A Helical Minibinder on the SAM-like Domain of a Clostridium Phage Integrase

The surface covered by this 65-residue, three-helix minibinder has two characters. One part is a greasy ridge of leucines edged with charged residues, close to the end of the target chain as shown. The other is a mixed patch of small, polar and charged side chains. The target is a phage integrase SAM-like domain-containing protein from Clostridium, and the sequence may be only one domain of it.

Target sequence: MKRLKMTRVKNDKTFRSGFKEFISNCKVKNLREATINHYEISYKQIIKYLDENIEISDINKNTFEKFIVNVKEYSNANSQTLHTYSRDLKTIFHFFMDQEYMQRFKIILPRVDKYPIEAYTDEELEKLLKKA

Starting binder sequence: SNPEALRATIRMLLLEVIGEPDGIFFNMYERLRKIAERMSPEAAKIVDEVYKEVLKEKQEIQAQQ

A model of the two together, with the target as the first chain:
């Protein structure tokens, strides 16, 4: 259900322009430099599979689903990388929804395949850092 | 207790994933940062500094390919 917004003179804000606003908001909120830099890096990857000139008002559930398909078909991304791109995109879209640029819909992230690789657990990482 | 030892450990852990995609690399940073900030503000600062250094190294490797 669309929220009532009384002043809609023009609705041509692009994903690119909205992303710049997202970054500005991150800076206002004093997010860590590493986090802001990560979103900038992630954006460069995301726009390979989502047109940065799309109008935010045209973004809907199908847009997100097409992004997932495009990453799967046209990239070497494994399921973990697909999940990370999707998580970052979800964060950006929620900002757009909160600004009322974009329709709200539930975003469901793709599953991550679990496989046995030697990765440190959080407990092991904690032990390593505390021991140092 | 030893900042140089902590720095070396953080660097080793980040280097283990330097060849992974950017999101996986950042995920290791986030995990280390969360642990370090519970330890001390100084530990958190060391994680941030080492991450910035290793990220630059990662980007330089990528640019040469």

On the target, the ridge consists of Leu125, Leu128 and Leu129, with Tyr120, Asp122, Glu126, Lys130 and Ala132 around it. The mixed patch includes Arg32, Glu33, Ala34, Thr35, Asn37, His38 and Ile41. In the starting model, the binder's helix 1 laid Leu6, Thr9 and Leu13 on the leucines, helix 2 touched both areas, and helix 3 met the mixed patch through Tyr51, Lys52 and Leu55. The structures and effects described here are computed, not measured, and real binding may differ. Each variant was built on the baseline, meaning the highest-ranking design up to that point.

The first variant, built on the starting design, carried F26Y, E30D and Y51A. On the binder's helix 2, Phe26 packed against target Ala34, Thr35 and His38, while Glu30 came only marginally near target Arg87. On helix 3, Tyr51 lay against target Ala34. The variant ranked far lower, and the baseline was kept. The binder settled in a shifted pose where none of the three new side chains held a steady contact. Alanine is probably too small to replace Tyr51, but the three changes cannot be separated.

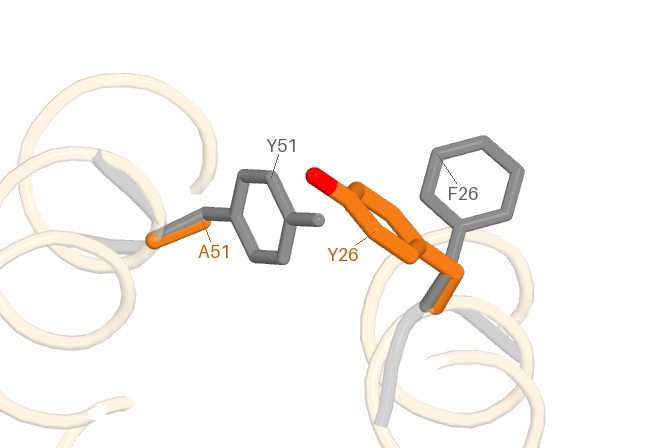
F26Y and Y51A, with the old binder laid onto the new pose, old side chains in gray and new ones in orange; no residue of the target, whose side chains are blue in these views, is close enough to be drawn. In every panel, a dashed line is a polar contact in that particular model; the text follows the consensus of the predictions, so the two can differ.

The next variant combined A5M and D48I. Binder Ala5, on helix 1, packed against target Ala132, and Asp48, on helix 3, made only a marginal approach to target Arg32. The pair was strongly disfavored by the calculation, so the baseline did not change. The model gave no dependable placement, and the new contacts cannot be read. Methionine is much bulkier than alanine and may have fitted poorly beside Ala132, though D48I could equally have contributed.

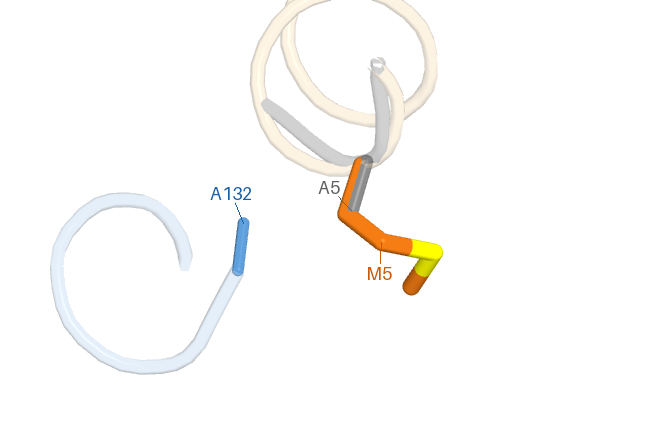
A5M beside target Ala132, with the variant laid onto the earlier design's pose.

R31K and L55M were then made together. Binder Arg31, on helix 2, formed a salt bridge with target Asp122, packed on Leu125, and used its side chain to hydrogen-bond to the backbone of Tyr120. Binder Leu55, on helix 3, packed on target Ile41. The variant ranked lower, and the baseline stood. Lys31 kept only the packing on Leu125, and Met55 had no steady contact. Binder Leu32 also lost Leu125, while binder Asn27 gained a hydrogen bond to target Arg87. Lysine shares arginine's charge but has fewer hydrogen-bonding groups, which may explain part of the loss.

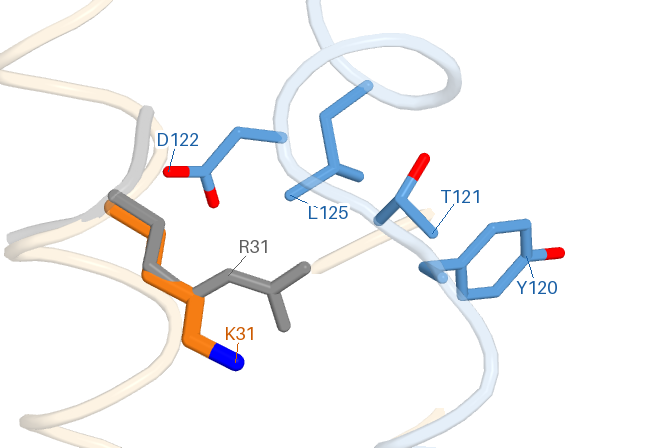
R31K near target Tyr120, Thr121, Asp122 and Leu125.

Another variant paired M39E with Y51M. Binder Met39, on helix 2, packed on target Leu129 and Lys130, and binder Tyr51 again covered target Ala34. Together the changes were predicted to be highly damaging, and the baseline was retained. No reliable pose emerged, so nothing can be said about new contacts. A charged glutamate is a poor match for greasy Leu129, which may have mattered, but Y51M was present too.

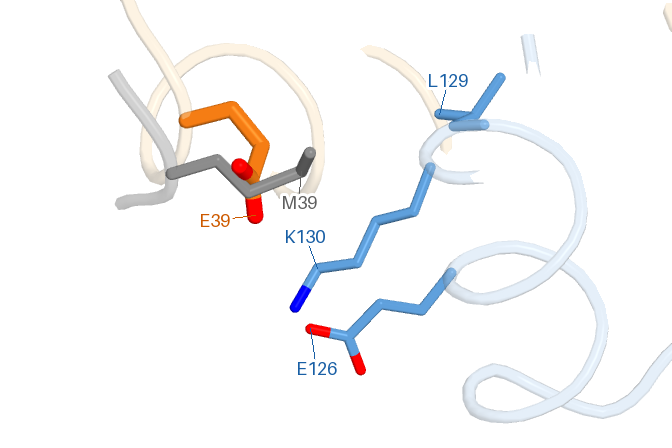
M39E near target Glu126, Leu129 and Lys130.

D22E and K52L came next. Binder Asp22, at the start of helix 2, packed on target Ile41, and binder Lys52, on helix 3, formed a salt bridge with target Glu33. This variant ranked higher and became the new baseline. Glu22 now hydrogen-bonded to target His38 and packed on both His38 and Ile41. Leu52 gave up the salt bridge but still packed on Glu33. Binder Leu55 gained contact with target Asn37, while binder Pro21 lost Thr81. The extra length of glutamate probably helped it reach His38, although the benefit cannot be assigned to either change alone.

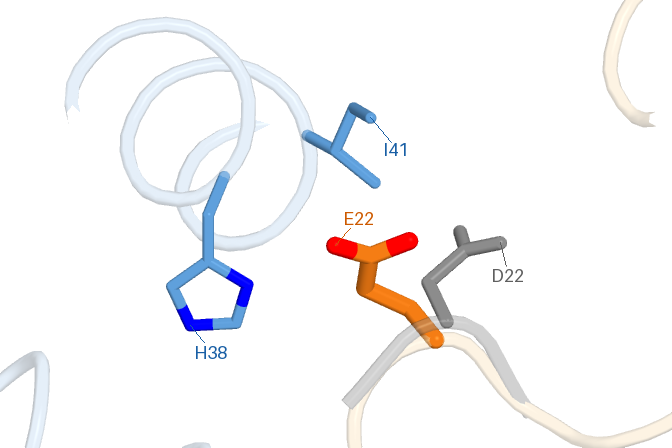
D22E near target His38 and Ile41.

On that baseline, L13R was combined with L55V. Binder Leu13, on helix 1, packed on target Tyr120 and Leu125, and binder Leu55 packed on Asn37 and Ile41. The variant was expected to reduce affinity, and it was not carried forward. Arg13 kept its contacts and added target Leu128, but Val55 only grazed Asn37 and Ile41, and binder Leu32 lost Leu125. Valine is shorter than leucine, which probably accounts for the weaker reach at position 55; the share owed to L13R is unresolved.

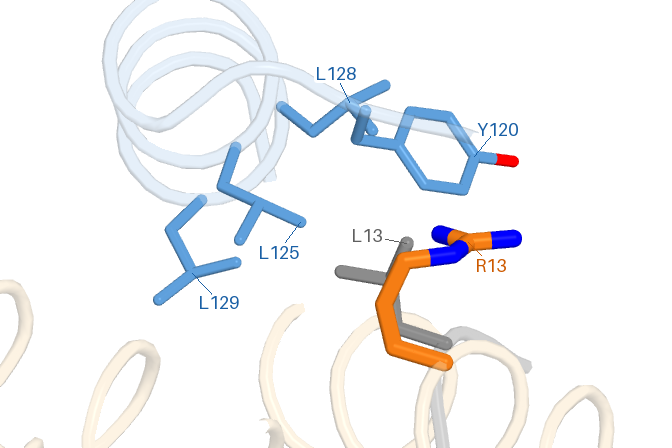
L13R near target Tyr120, Leu125, Leu128 and Leu129.

A triple variant introduced G23D, E30D and V47L. Binder Gly23, on helix 2, was only marginally close to target Thr84, Glu30 formed a salt bridge with target Arg87, and Val47, on helix 3, had no steady contact. The result ranked far lower, leaving the baseline in place. Asp23 hydrogen-bonded to and packed on target Thr81 and Thr84, and binder Glu37 and Asp48 formed salt bridges with target Arg32. Against this, Asp30 lost Arg87, Glu22 no longer packed on His38, Phe26 lost Ala34, and Tyr29 lost its hydrogen bond to Arg32. Aspartate's shorter side chain may explain the loss at position 30, but the contacts do not settle why the overall drop was so large.

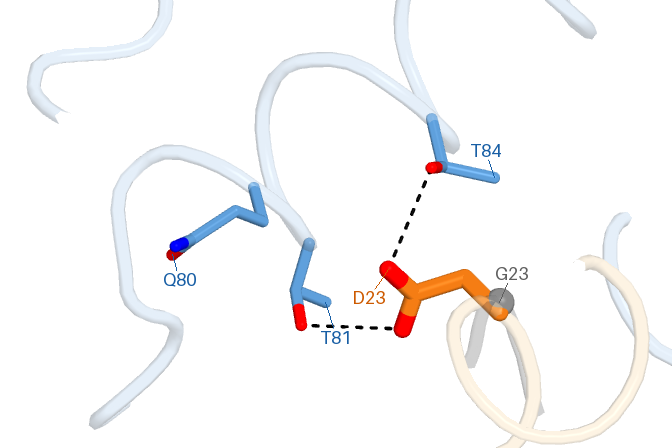
G23D near target Gln80, Thr81 and Thr84.

N27H, R33H and A43S were tried together. On the binder's helix 2, Asn27 approached target Gln80 and Glu118 only marginally, while Arg33 packed on target Arg32 despite their like charges. Ala43, on helix 3, had no steady contact. The calculation favored this variant, which became the baseline. His33 still packed on Arg32 and now hydrogen-bonded to it; His27 stayed marginal, and Ser43 touched nothing steadily. Binder Ile24 gained target Gln80, while Met28 lost Leu125 and Leu55 lost Asn37. Relief of the repulsion between two arginines is a plausible reason, though the three changes were not tested apart.

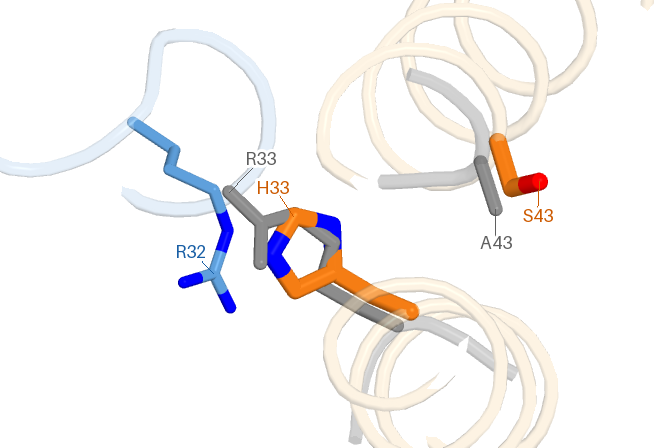
R33H and A43S, with target Arg32.

The following variant held L13Y, R31N and L55Y. Binder Leu13 packed on target Tyr120 and Leu125, and Leu55 on Ile41. Arg31 now had salt bridges with both Glu118 and Asp122, besides its packing on Leu125 and its side-chain hydrogen bond to the backbone of Tyr120. The variant was predicted to be severely damaging and was set aside. Both new tyrosines kept the contacts of the leucines they replaced, whereas Asn31 retained only a hydrogen bond to Asp122. Elsewhere, Glu22 lost its packing on His38 and Phe26 lost Ala34. Asparagine has no charge to offer the two acids, a likely contributor to the drop.

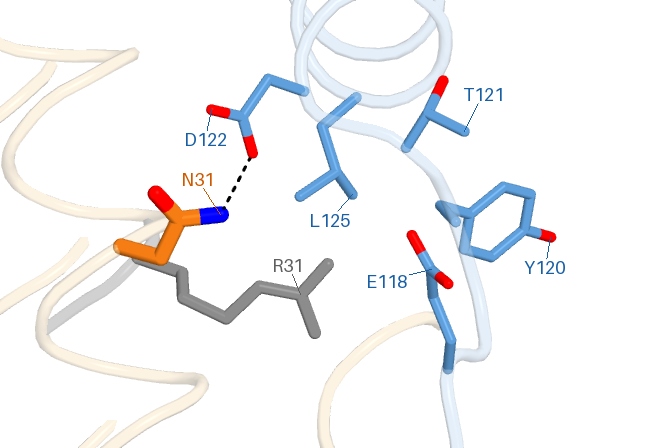
R31N near target Glu118, Tyr120, Thr121, Asp122 and Leu125.

F26M was next paired with H27Y. Binder Phe26 packed on target Ala34, Thr35 and His38, and His27 was marginal to Glu118. The pair ranked far lower, and the baseline remained. Met26 packed on His38 and Ile41 instead, and Tyr27 packed on Gln80. Binder Glu30 gained a salt bridge with target Arg87, but Glu22 lost both its hydrogen bond to His38 and its packing there. Methionine lacks the aromatic ring of phenylalanine, which may matter beside His38, although H27Y could have played a part.

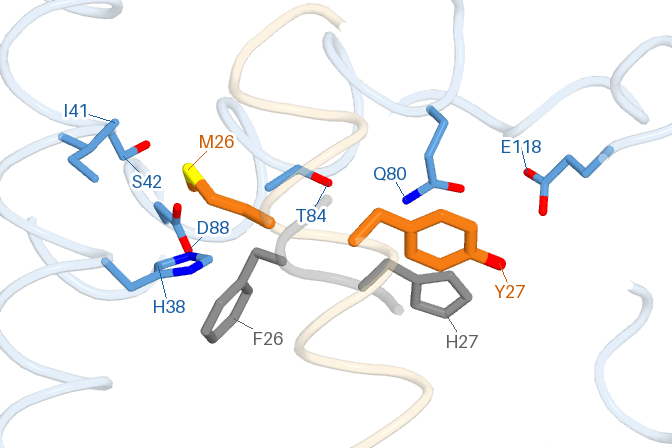
F26M and H27Y, with target His38, Ile41, Ser42, Gln80, Thr84, Asp88 and Glu118.

F26M also appeared with I35V. Phe26 had the contacts just described, and binder Ile35, on helix 2, packed on target Leu125, Glu126 and Leu129. Again the calculation strongly disfavored the result, and the baseline was unchanged. Met26 once more shifted to His38 and Ile41, while Val35 lost Leu125 but kept Glu126 and Leu129. Glu22 again lost His38, despite new salt bridges from binder Glu30 to Arg87 and Asp48 to Arg32. Valine's smaller size fits the lost contact at position 35, but neither change was isolated.

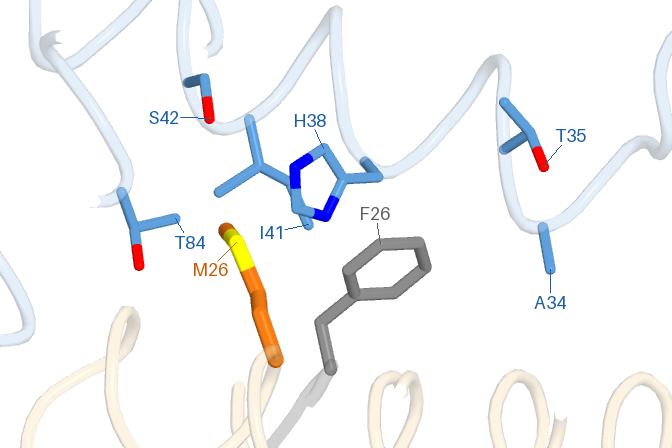
F26M near target Ala34, Thr35, His38, Ile41, Ser42 and Thr84.

Three helix 2 changes, I24F, F26V and R31K, were then combined. Binder Ile24 packed on target Gln80, Phe26 covered Ala34, Thr35 and His38, and Arg31 served Glu118, Tyr120, Asp122 and Leu125. The variant ranked far lower and was dropped. Its pose was too uncertain to yield contacts. Valine is much smaller than phenylalanine and may have left the area around His38 poorly filled, but the three effects remain entangled.

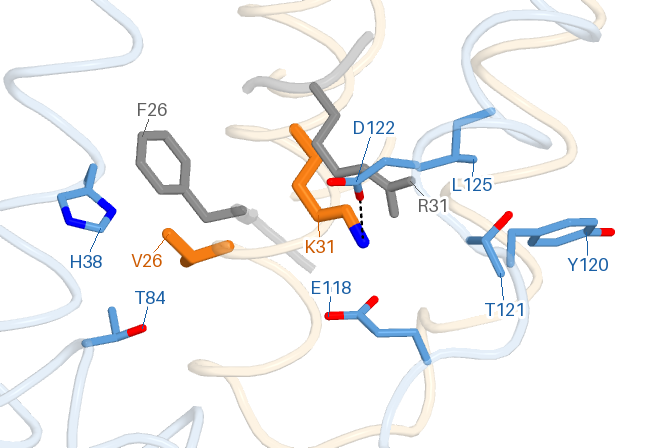
R31K and F26V, with target His38, Thr84, Glu118, Tyr120, Thr121, Asp122 and Leu125.

Y51F and K58L formed another pair on helix 3. Binder Tyr51 packed on target Ala34, and Lys58 had no steady target contact. The variant was predicted to be very damaging, so the baseline stayed. The model again offered no trustworthy pose. Phenylalanine differs from tyrosine only by the missing hydroxyl, and the known contacts do not explain so large a drop; K58L may have shared in it.

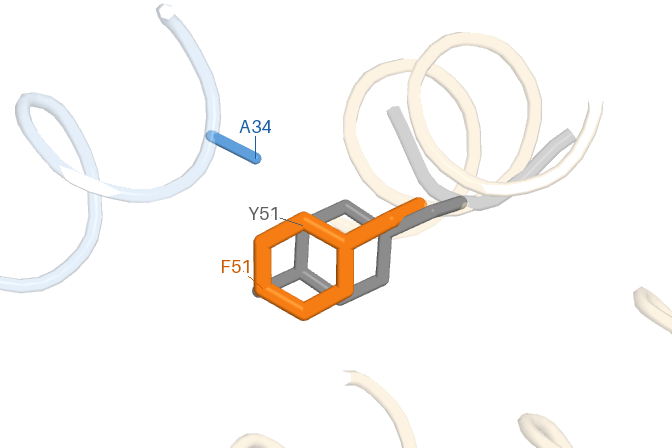
Y51F near target Ala34.

F26H and R31M were tested together, replacing the phenylalanine over target Ala34, Thr35 and His38 and the arginine that paired with target Glu118 and Asp122. A large reduction in affinity was expected, and the baseline held. His26 packed only on His38, and Met31 only on Leu125. Methionine can make greasy contact but carries no charge for the acids, a probable part of the loss.

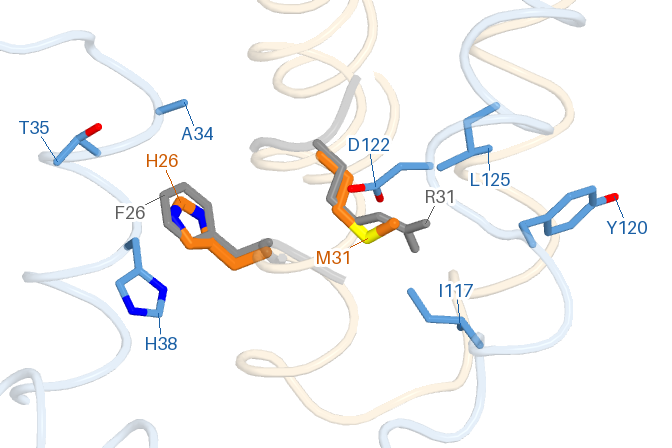
R31M and F26H, with target Ala34, Thr35, His38, Ile117, Tyr120, Asp122 and Leu125.

K34R and V50T changed two binder positions, on helices 2 and 3, that had no steady contact with the target. The variant ranked higher and became the new baseline. Arg34 formed a salt bridge with target Asp122, while Thr50 still touched nothing steadily. Arginine's positive charge suits this acid, and its broad charged group may have found Asp122 more readily than lysine's did. A contribution from V50T cannot be excluded.

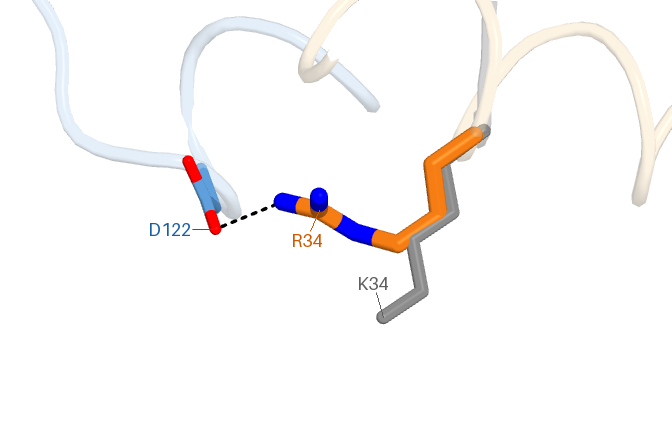
K34R near target Asp122.

P21Q, F26Y and Y51W followed. Binder Pro21, in the loop before helix 2, was marginal to target Thr81; Phe26 and Tyr51 had their usual contacts. The calculation disfavored the variant by a wide margin, and the baseline was kept. Gln21 gained packing on target Ala77, Asn78 and Thr81 and several hydrogen bonds, including to the backbone of Asn76 and Asn78. Trp51 still packed on Ala34, but Tyr26 kept only His38, and Glu22 lost its hydrogen bond to His38. The added hydroxyl at position 26 may suit that site poorly; the new contacts at position 21 did not offset the drop.

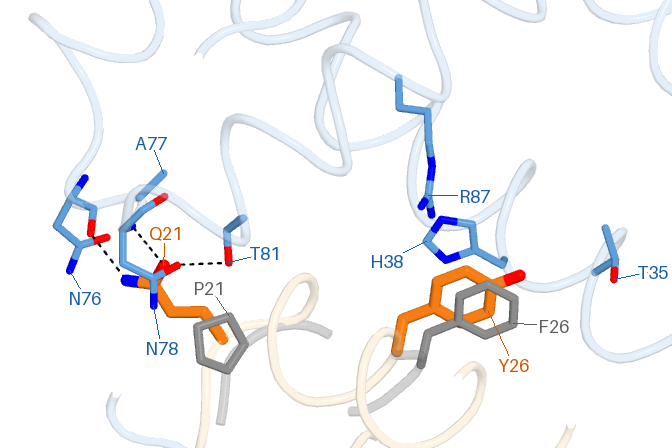
P21Q and F26Y, with target Thr35, His38, Asn76, Ala77, Asn78, Thr81 and Arg87.

E22D was paired with H33Y. Binder Glu22 hydrogen-bonded to target His38 and packed on Ile41, and His33 packed on Arg32. This variant ranked lower, without displacing the baseline. Asp22 kept Ile41 but lost the hydrogen bond, Tyr33 still packed on Arg32, and binder Arg34 lost its salt bridge with Asp122. Aspartate is probably too short to hold His38, though H33Y may also have contributed.

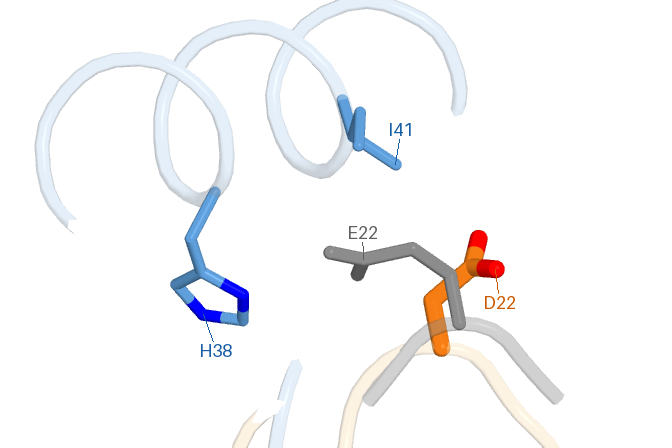
E22D near target His38 and Ile41.

The last variant joined R31N with Y51Q, altering the arginine that paired with target Glu118 and Asp122 and the tyrosine over target Ala34. It ranked far lower, and the baseline was not replaced. Asn31 was left with a marginal approach to Leu125, and Gln51 with a similarly weak one to Ala34. Binder Ser1 also lost its hydrogen bond to the backbone of Ala132, and Leu52 lost Glu33. Asparagine is shorter than arginine and uncharged, which fits the loss of both acids.

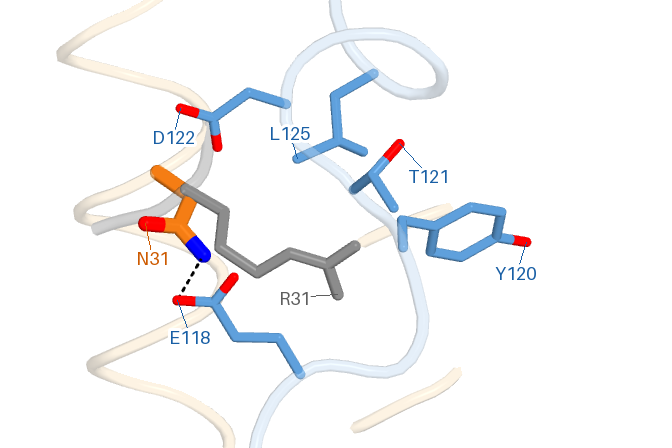
R31N near target Glu118, Tyr120, Thr121, Asp122 and Leu125.

The overall best design was therefore the one that gained K34R and V50T, on top of D22E, K52L, N27H, R33H and A43S. It ranked far higher than the starting design.

Final binder sequence: SNPEALRATIRMLLLEVIGEPEGIFFHMYERLHRIAERMSPESAKIVDETYLEVLKEKQEIQAQQ

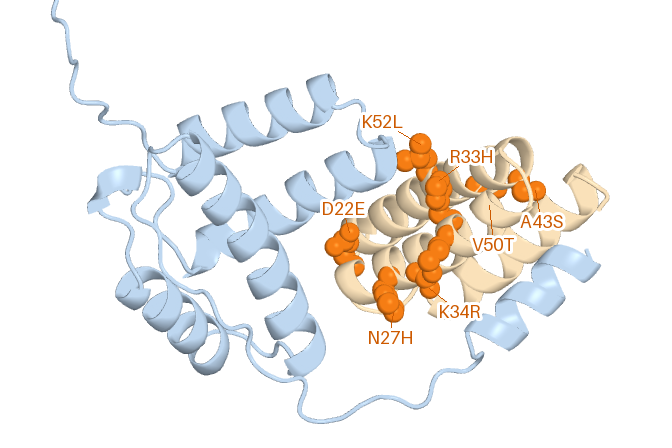
The whole final complex, with the target in pale blue, the binder in pale orange, and the side chains that differ from the start as orange spheres.

For this target, the predictions favored a greasy binder face on the leucine ridge, with positive charge at its acidic edge. Leu6, Leu13, Leu32, Ile35 and Met39 supplied the greasy contacts, and small Ala5 sat beside target Ala132. Arg31 appeared central: lysine, asparagine and methionine there all came with lower rankings, always alongside other changes. Arg34 and Arg38 added salt bridges to target Asp122 and Glu126.

On the mixed patch, the predictions favored Phe26 and Tyr51. Every replacement tried at either position ranked far lower, including other aromatics, though never alone. Leu55 also seemed better kept, since methionine, valine and tyrosine all accompanied losses. Glutamate at 22 suited target His38, leucine was accepted at 52 beside Glu33, and histidine at 33 appeared preferable to arginine next to target Arg32.

The patterns to avoid are a negative charge near Leu129, like charges facing Arg32, and shortened or uncharged substitutes for Arg31. New polar contacts near target Thr81, as with G23D and P21Q, are no guarantee of a better ranking when the contacts around Phe26 weaken. Because the changes were always made in groups, these remain preferences of the model, not proven rules.